The target was a c-type cytochrome from an unclassified Bradyrhizobium: MPRPAGAQDAGEDEAKVAKGQTTYAERCSHCHGFNMINSGAVVPDLRRFPDDKDRFFNTVKQGKNNRMPPWSDILNDDDIGAVWAYVSSQRKP

The starting design was an 84-residue minibinder: SPPPAGGLSPAEKAAALAELRRRRKTALRENRAILRMYRRRLRRTPKGDRKERRKIRRKIRAFRRAERMMLANVKAEMAKVRAN

The two are predicted to dock like this:
């Protein structure tokens, strides 16, 4: 089925998702797996991350426990926002 | 012919393992660049500024742990590919 008229927002969302996928591949995939697919043995499945953008931003910026390093000096807000868009696009129910 | 659910052909396994090795090499290079950045920042921070130096050392330790976790994850992913 073709998409409905008014796909301008979807096109902008797709561009942000694509930017996020690139940033994810470069920075996050080494631990979280390419395309967020991993064994589950070492790191969480990001496709199950809650729909809570503020929590995602805080975790990426500050790090978490001994498992997630703080990225605030390496990724800016636009980078993190793009990664959030990518993670959200792959969310499992 | 497609493999069974969860199975890979020998050629597909070899390609997947080669790709994981390449990504591991790139990941180590990039993580080590981050560590070099923080070690340089530590050298530029006055020794009397103990709070800032402690913050930088914590970041170095965090990214050293991230490197170990990345290696553990790649090992697990390679094992999963071999078992497929």
């Amino acid at each position: 089925m073709p998409r409905p008229a008014g796909a301008q927002d979807a096109g902008e969302d797709e561009a942000k998702v694509a930017k996020g996928q690139t940033t994810y591949a470069e920075r996050c995939s080494h631990c979280h797996g390419f395309n967020m697919i991993n064994s589950g043995a070492v790191v969480p499945d990001l496709r199950r991350f809650p729909d809570d953008k503020d929590r995602f931003f805080n975790t990426v910026k500050q790090g978490k426990n001994n498992r997630m390093p703080p990225w605030s000096d390496i990724l800016n807000d636009d980078d993190i926002g793009a990664v959030w868009a990518y993670v959200s696009s792959q969310r499992k129910p | 012919s497609p493999p069974p659910a969860g199975g890979l052909s020998p050629a597909e396994k070899a390609a997947a393992l080669a790709e994981l090795r390449r990504r591991r090499k790139t990941a180590l290079r990039e993580n080590r660049a981050i560590l070099r950045m923080y070690r340089r920042r530590l050298r530029r921070t006055p020794k009397g500024d103990r709070k800032e130096r402690r913050k930088i050392r914590r970041k170095i330790r965090a990214f050293r742990r991230a490197e170990r976790m990345m290696l553990a994850n790649v090992k697990a992913e390679m094992a999963k590919v071999r078992a497929n």

The site was mostly loop. Binder helix 1 ran past target Phe34 and His30 toward Trp71, Asp73 and Ile74, while helix 2 crossed target Pro69 and Pro70 and continued toward Cys31, Val42 and Ser39. All structures and binding changes here were computed from modelled interfaces, not measured. Each variant was built on, and compared with, the best design so far, called the template.

## Variant 1: A62I, A72W

Binder Ala62 rested on target Pro69, while Ala72 had no steady partner. The variant was predicted to bind worse. Ile62 reached target Asn66 and Pro70 as well, Trp72 found no stable contact, and binder Met69 traded target Arg67 for Cys31. These contacts offered no clear explanation.

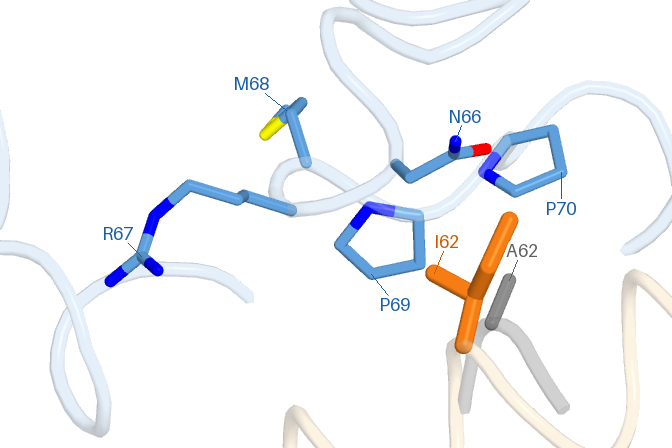
A62I beside target Asn66, Pro69 and Pro70, with the old side chain gray, the new one orange and target residues blue. Dashes in these pictures mark polar contacts in a single prediction; the description keeps to bonds found in a majority of the models.

## Variant 2: A62R, M70A

These mutations replaced binder Ala62, on target Pro69, and Met70, on target His30. The modelled interaction got weaker. Arg62 hydrogen-bonded to the target backbone at Gln62 and Met68 and lay against Pro70, but Ala70 only grazed His30 and Cys31. Lost packing may have outweighed the new bonds.

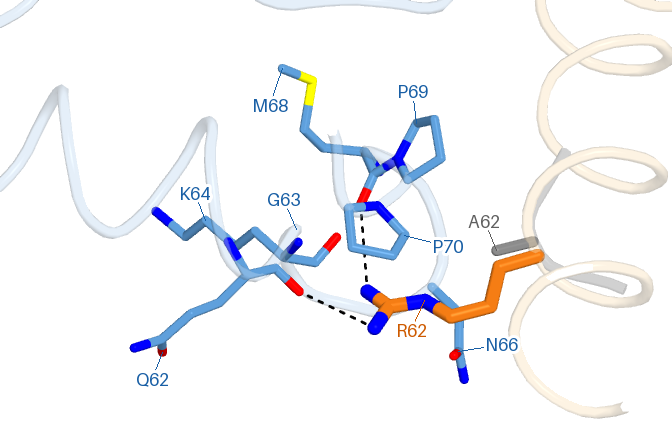
A62R with target Gln62, Met68, Pro69 and Pro70.

## Variant 3: I34P

Binder Ile34, in helix 1, packed against target Trp71 and Ile74. With proline there, the design was expected to be a much weaker binder. Pro34 held only Ile74, and binder Tyr38 slipped off that residue. Lacking an amide hydrogen, proline probably also disturbed the helix.

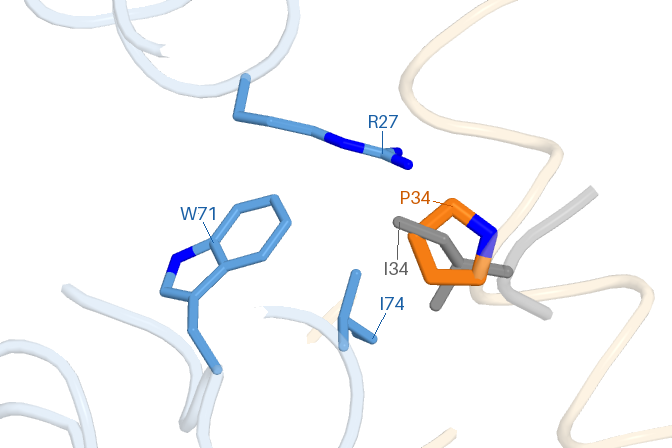
I34P with target Trp71 and Ile74.

## Variant 4: K59Y, M69A, V74A

Binder Lys59 formed a salt bridge with target Asp73, Met69 lay on target Val42 and Arg67, and Val74 had no steady contact. Predicted binding fell. Tyr59 exchanged the salt bridge for packing on target Pro70, Ala69 hardly reached the target, and Ala74 stayed clear. Either the lost charge or the lost packing could have been responsible.

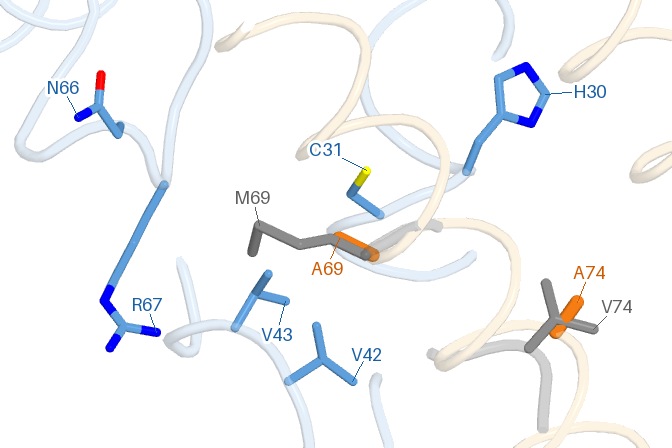
M69A and V74A with target Cys31, Val42 and Arg67.

## Variant 5: I34F

Phenylalanine replaced binder Ile34 against target Trp71 and Ile74. This variant was predicted to bind worse. The ring kept both partners, but binder Tyr38 lost target Ile74 and binder Phe63 lost target Trp71. It seemed to crowd its neighbours, despite new hydrogen bonds from binder Arg23 and Arg65.

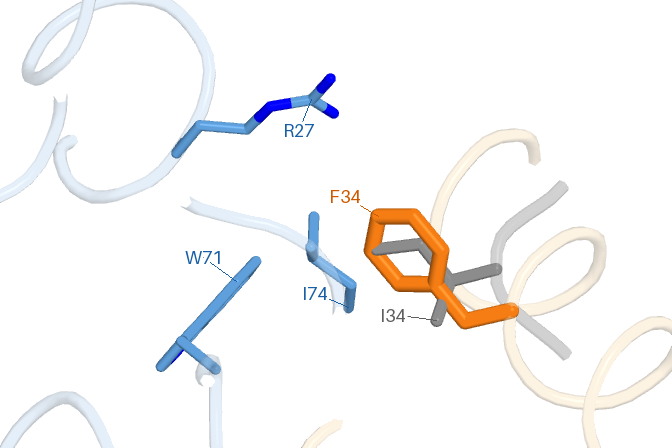
I34F with target Trp71 and Ile74.

## Variant 6: I34W

Binder Ile34, on target Trp71 and Ile74, became tryptophan. The modelled interaction got far weaker. Trp34 touched only Ile74, and binder Tyr38 and Phe63 lost the same contacts as with phenylalanine. The space apparently suited a compact aliphatic group better than an aromatic ring.

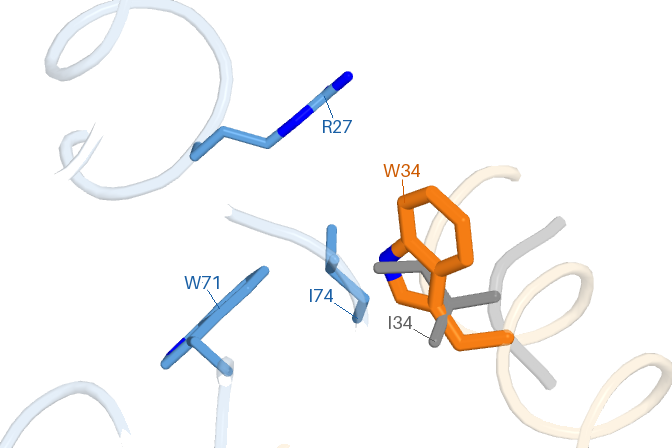
I34W with target Trp71 and Ile74.

## Variant 7: E30L, A62L, A66K

Binder Glu30 brushed target Glu26, Arg27 and His30, while Ala62 and Ala66 sat on target Pro69. Predicted binding was essentially unchanged, and the template stayed. Leu30 packed on target Arg27, Leu62 added Asn66 and Lys66 added Trp71. However, binder Met69 left target Arg67 and binder Arg65 came near its like charge, so gains and losses may have cancelled.

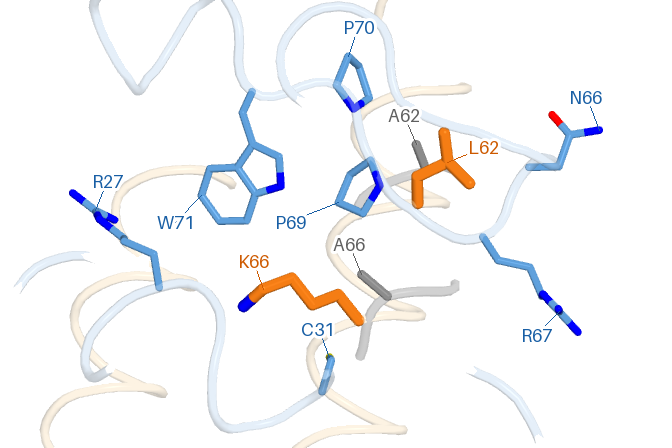
A62L and A66K with target Asn66, Arg67, Pro69 and Trp71.

## Variant 8: A27E, E30Y, F63L

Binder Ala27 lay on target His30, Glu30 skimmed the same region, and Phe63 covered target Pro69, Pro70, Trp71 and Ile74. A far weaker binder was expected, and the model could not place it reliably. Shrinking the central aromatic or enlarging the residues facing target His30 were both plausible causes.

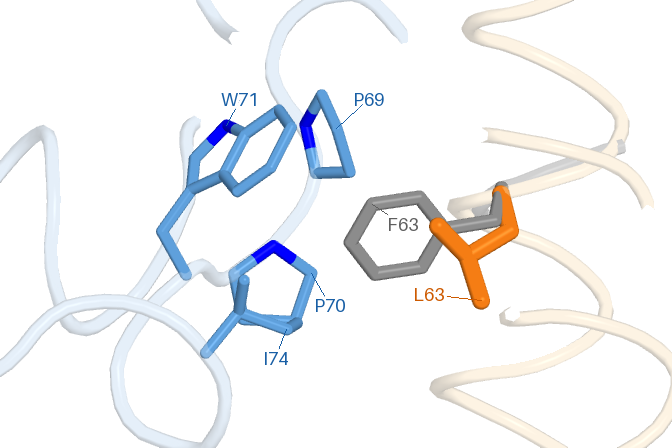
F63L, with the variant laid onto the earlier design's pose, near target Pro69, Pro70, Trp71 and Ile74.

## Variant 9: E30D, M69V

Binder Glu30 made only glancing contact around target His30, and Met69 packed on target Val42 and Arg67. The pair was predicted to bind better and became the template. Asp30 hydrogen-bonded to target His30, Val69 kept Arg67, and binder Ala72 settled on Val42. The shorter acid may have positioned its carboxylate better, though neither mutation was tested alone.

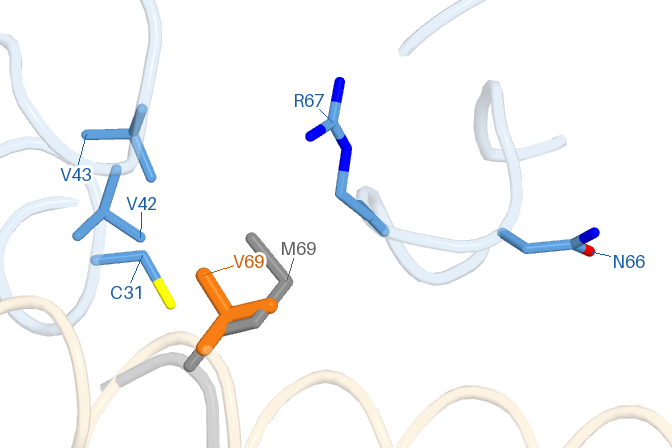
M69V with target Val42 and Arg67.

## Variant 10: Y38D

Binder Tyr38 both packed against target Asp73 and hydrogen-bonded to it. With aspartate, predicted binding dropped sharply and no dependable pose emerged. The mutation removed the ring and its hydroxyl, and probably set one carboxylate against another.

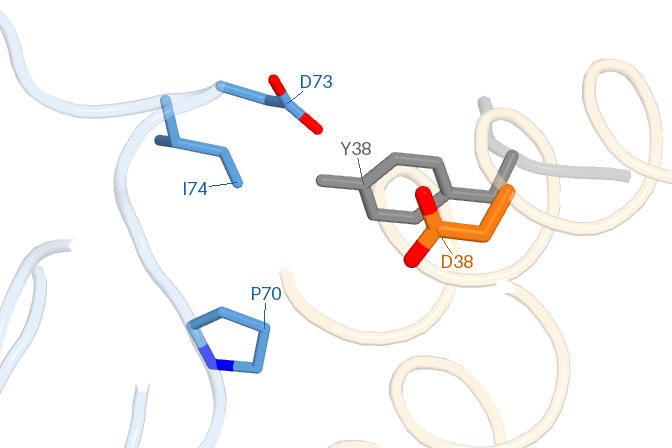
Y38D with target Pro70, Asp73 and Ile74.

## Variant 11: Y38K, K59W

Both old binder residues engaged target Asp73, Tyr38 by a hydrogen bond and packing, Lys59 by a salt bridge. The variant was predicted to bind much worse, with its placement again uncertain. A positive charge at binder position 38 apparently could not compensate for losing both original partners.

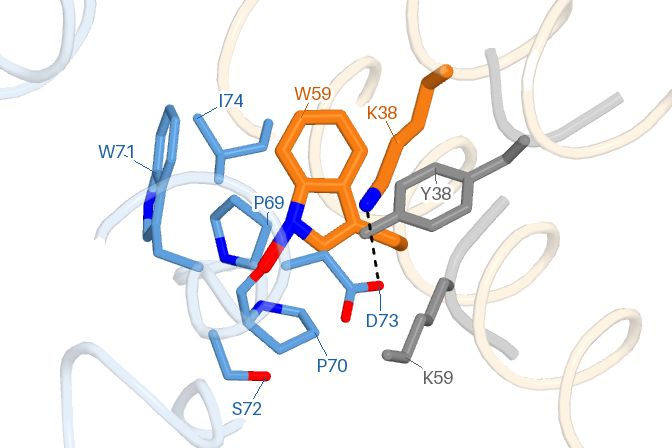
Y38K and K59W with target Pro70, Asp73 and Ile74.

## Variant 12: M70I

Binder Met70 packed on target His30. With isoleucine the modelled interaction got stronger, and this became the template. Ile70 kept His30, and neighbouring Val69 gained target Cys31. A branched, less flexible side chain may have helped helix 2 sit closely here.

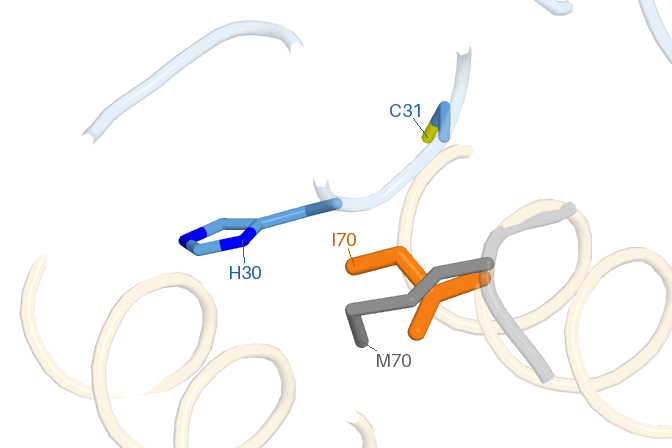
M70I with target His30 and Cys31.

## Variant 13: A66N

Binder Ala66 rested on target Pro69. The asparagine variant was expected to be a weaker binder. Asn66 still touched Pro69, and binder Asn73 and Glu77 gained hydrogen bonds, but Val69 lost target Cys31. Asparagine's poor helix propensity, or its amide against a nonpolar ring, may have been the cost.

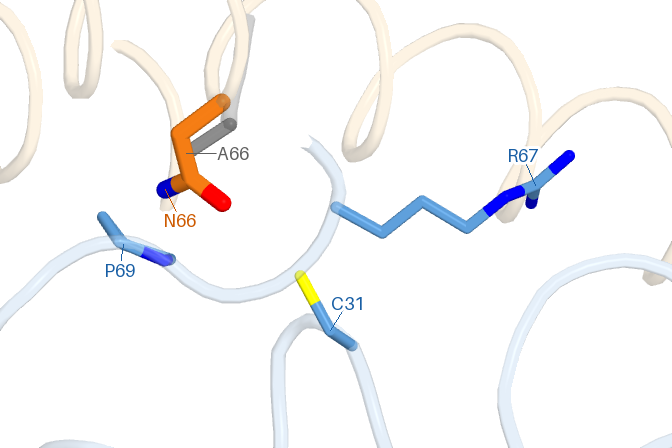
A66N with target Cys31, Arg67 and Pro69.

## Variant 14: K59R, F63W, N73F

Binder Lys59 paired with target Asp73 and touched Pro70, Phe63 covered the patch around target Trp71, and Asn73 hydrogen-bonded to the target backbone at Cys31. Predicted binding improved, and all three mutations entered the template. Arg59 kept the lysine's contacts, and Trp63 held target Pro69, Trp71 and Ile74. Phe73 spread over target His30, Cys31, His32, Gly33, Asn38 and Val43. That broad packing was an attractive explanation, but its contribution was not isolated.

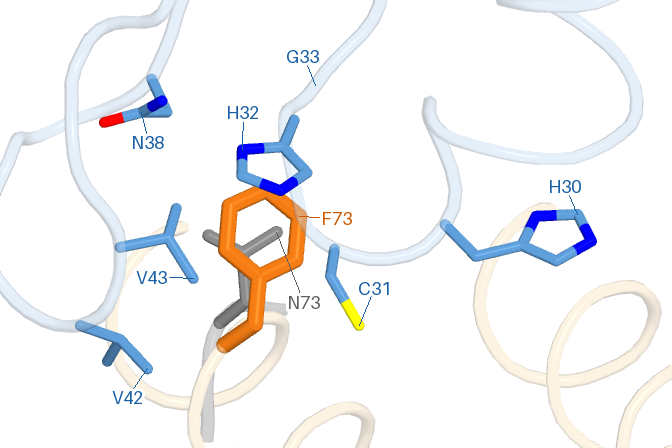
N73F with target His30, Cys31, His32, Gly33, Asn38 and Val43.

## Variant 15: K80R

Binder Lys80 lay against target Ser39. Arginine left the modelled interaction about the same and was not kept. It added a hydrogen bond to the Ser39 backbone, perhaps worth little at the interface's edge, where water competes.

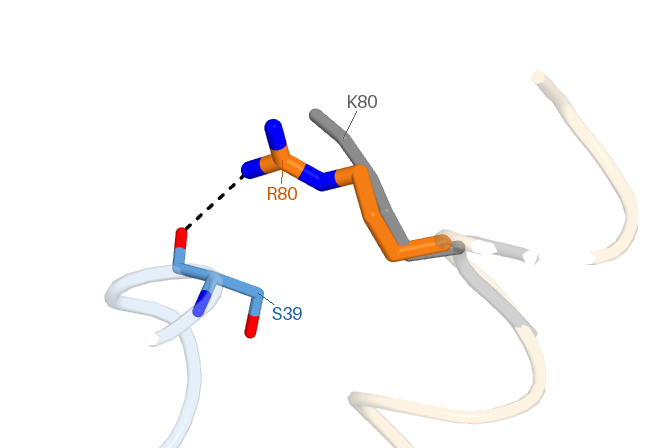
K80R with target Ser39.

## Variant 16: R23I, A27Q, K55N

Binder Arg23 packed on target Phe34, Ala27 sat on target His30, and Lys55 just reached target Asp73. The design was expected to be a far weaker binder. Ile23 left Phe34, and Asn55 made no steady contact. Gln27 hydrogen-bonded to target His30, but binder Asp30 lost its own bond there, and binder Phe73 lost target His32 and Gly33. The longer glutamine may have displaced a better arrangement.

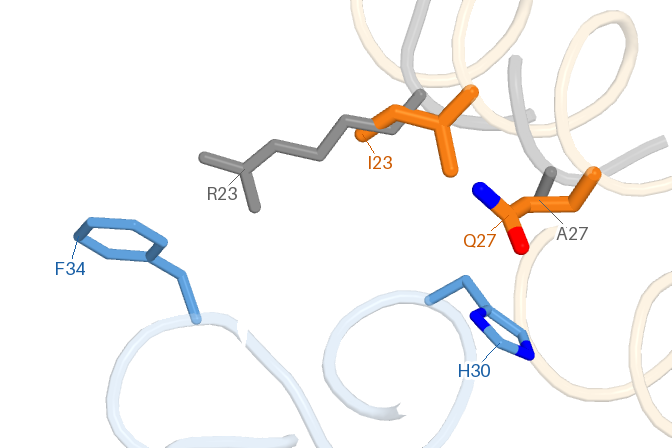
R23I and A27Q with target His30 and Phe34.

## Variant 17: I70V

In this template, binder Ile70 only grazed target His30 and Cys31. Valine was predicted to bind about equally well, so isoleucine stayed. Val70 made the same light contacts, suggesting that isoleucine's extra carbon contributed little.

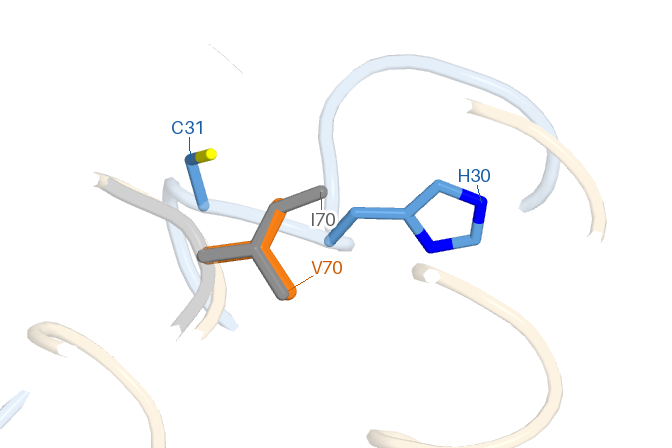
I70V with target His30 and Cys31.

## Variant 18: A66G, F73M

Binder Ala66 sat on target Pro69, and Phe73 covered the loop around target Cys31. The modelled interaction got much weaker. Gly66 had no steady contact, Met73 touched only target Cys31 and Val42, and binder Asp30 lost its bond to target His30. Both the reduced packing and glycine's flexibility within a helix probably counted.

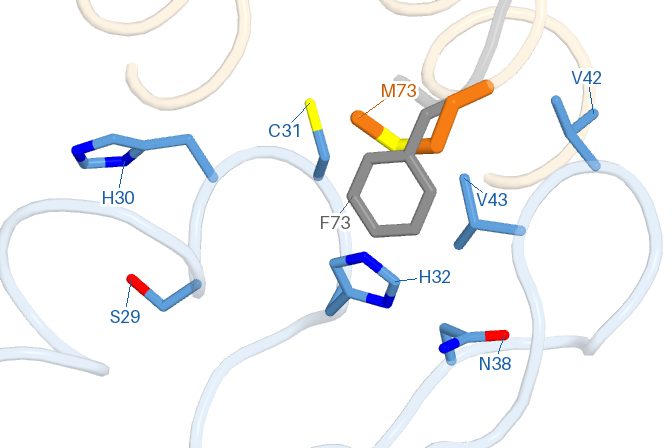
F73M with target His30, Cys31, His32, Asn38, Val42 and Val43.

## What the target wants

The best design was variant 14, carrying E30D, K59R, F63W, M69V, M70I and N73F: SPPPAGGLSPAEKAAALAELRRRRKTALRDNRAILRMYRRRLRRTPKGDRKERRKIRRRIRAWRRAERVILAFVKAEMAKVRAN

It had a confidently modelled interface and was predicted to bind far better than the starting design.

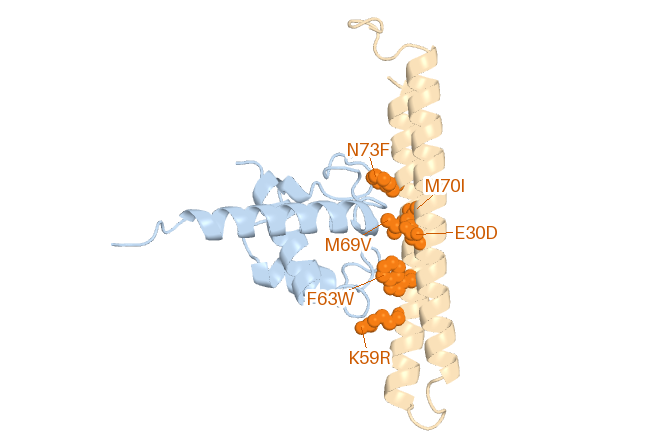
The final complex, with the target pale blue, the binder pale orange and side chains that differ from the start as orange spheres.

The predictions favored a hydrophobic centre over target Pro69, Trp71 and Ile74, with isoleucine at binder position 34, a large aromatic at 63 and alanine at 66. Beside it, target Asp73 was best served by binder Tyr38 and positive charges at 41 and 59.

Around target His30 and Cys31, the favored binder had alanine at 27, a short acid at 30, branched aliphatic residues at 69 and 70, and phenylalanine at 73. Binder Arg23 on target Phe34, Arg65 on target Asn66 and Glu77 on target Ser39 completed the rim. Several of these preferences rested on combined mutations, and positions 41, 65 and 77 were never varied.

The predictions argued most directly against proline or aromatics at binder position 34, aspartate at 38 and asparagine at 66. Extra bulk at 62 brought no predicted gain in any combination tried, and new hydrogen bonds often failed to pay when existing packing was lost.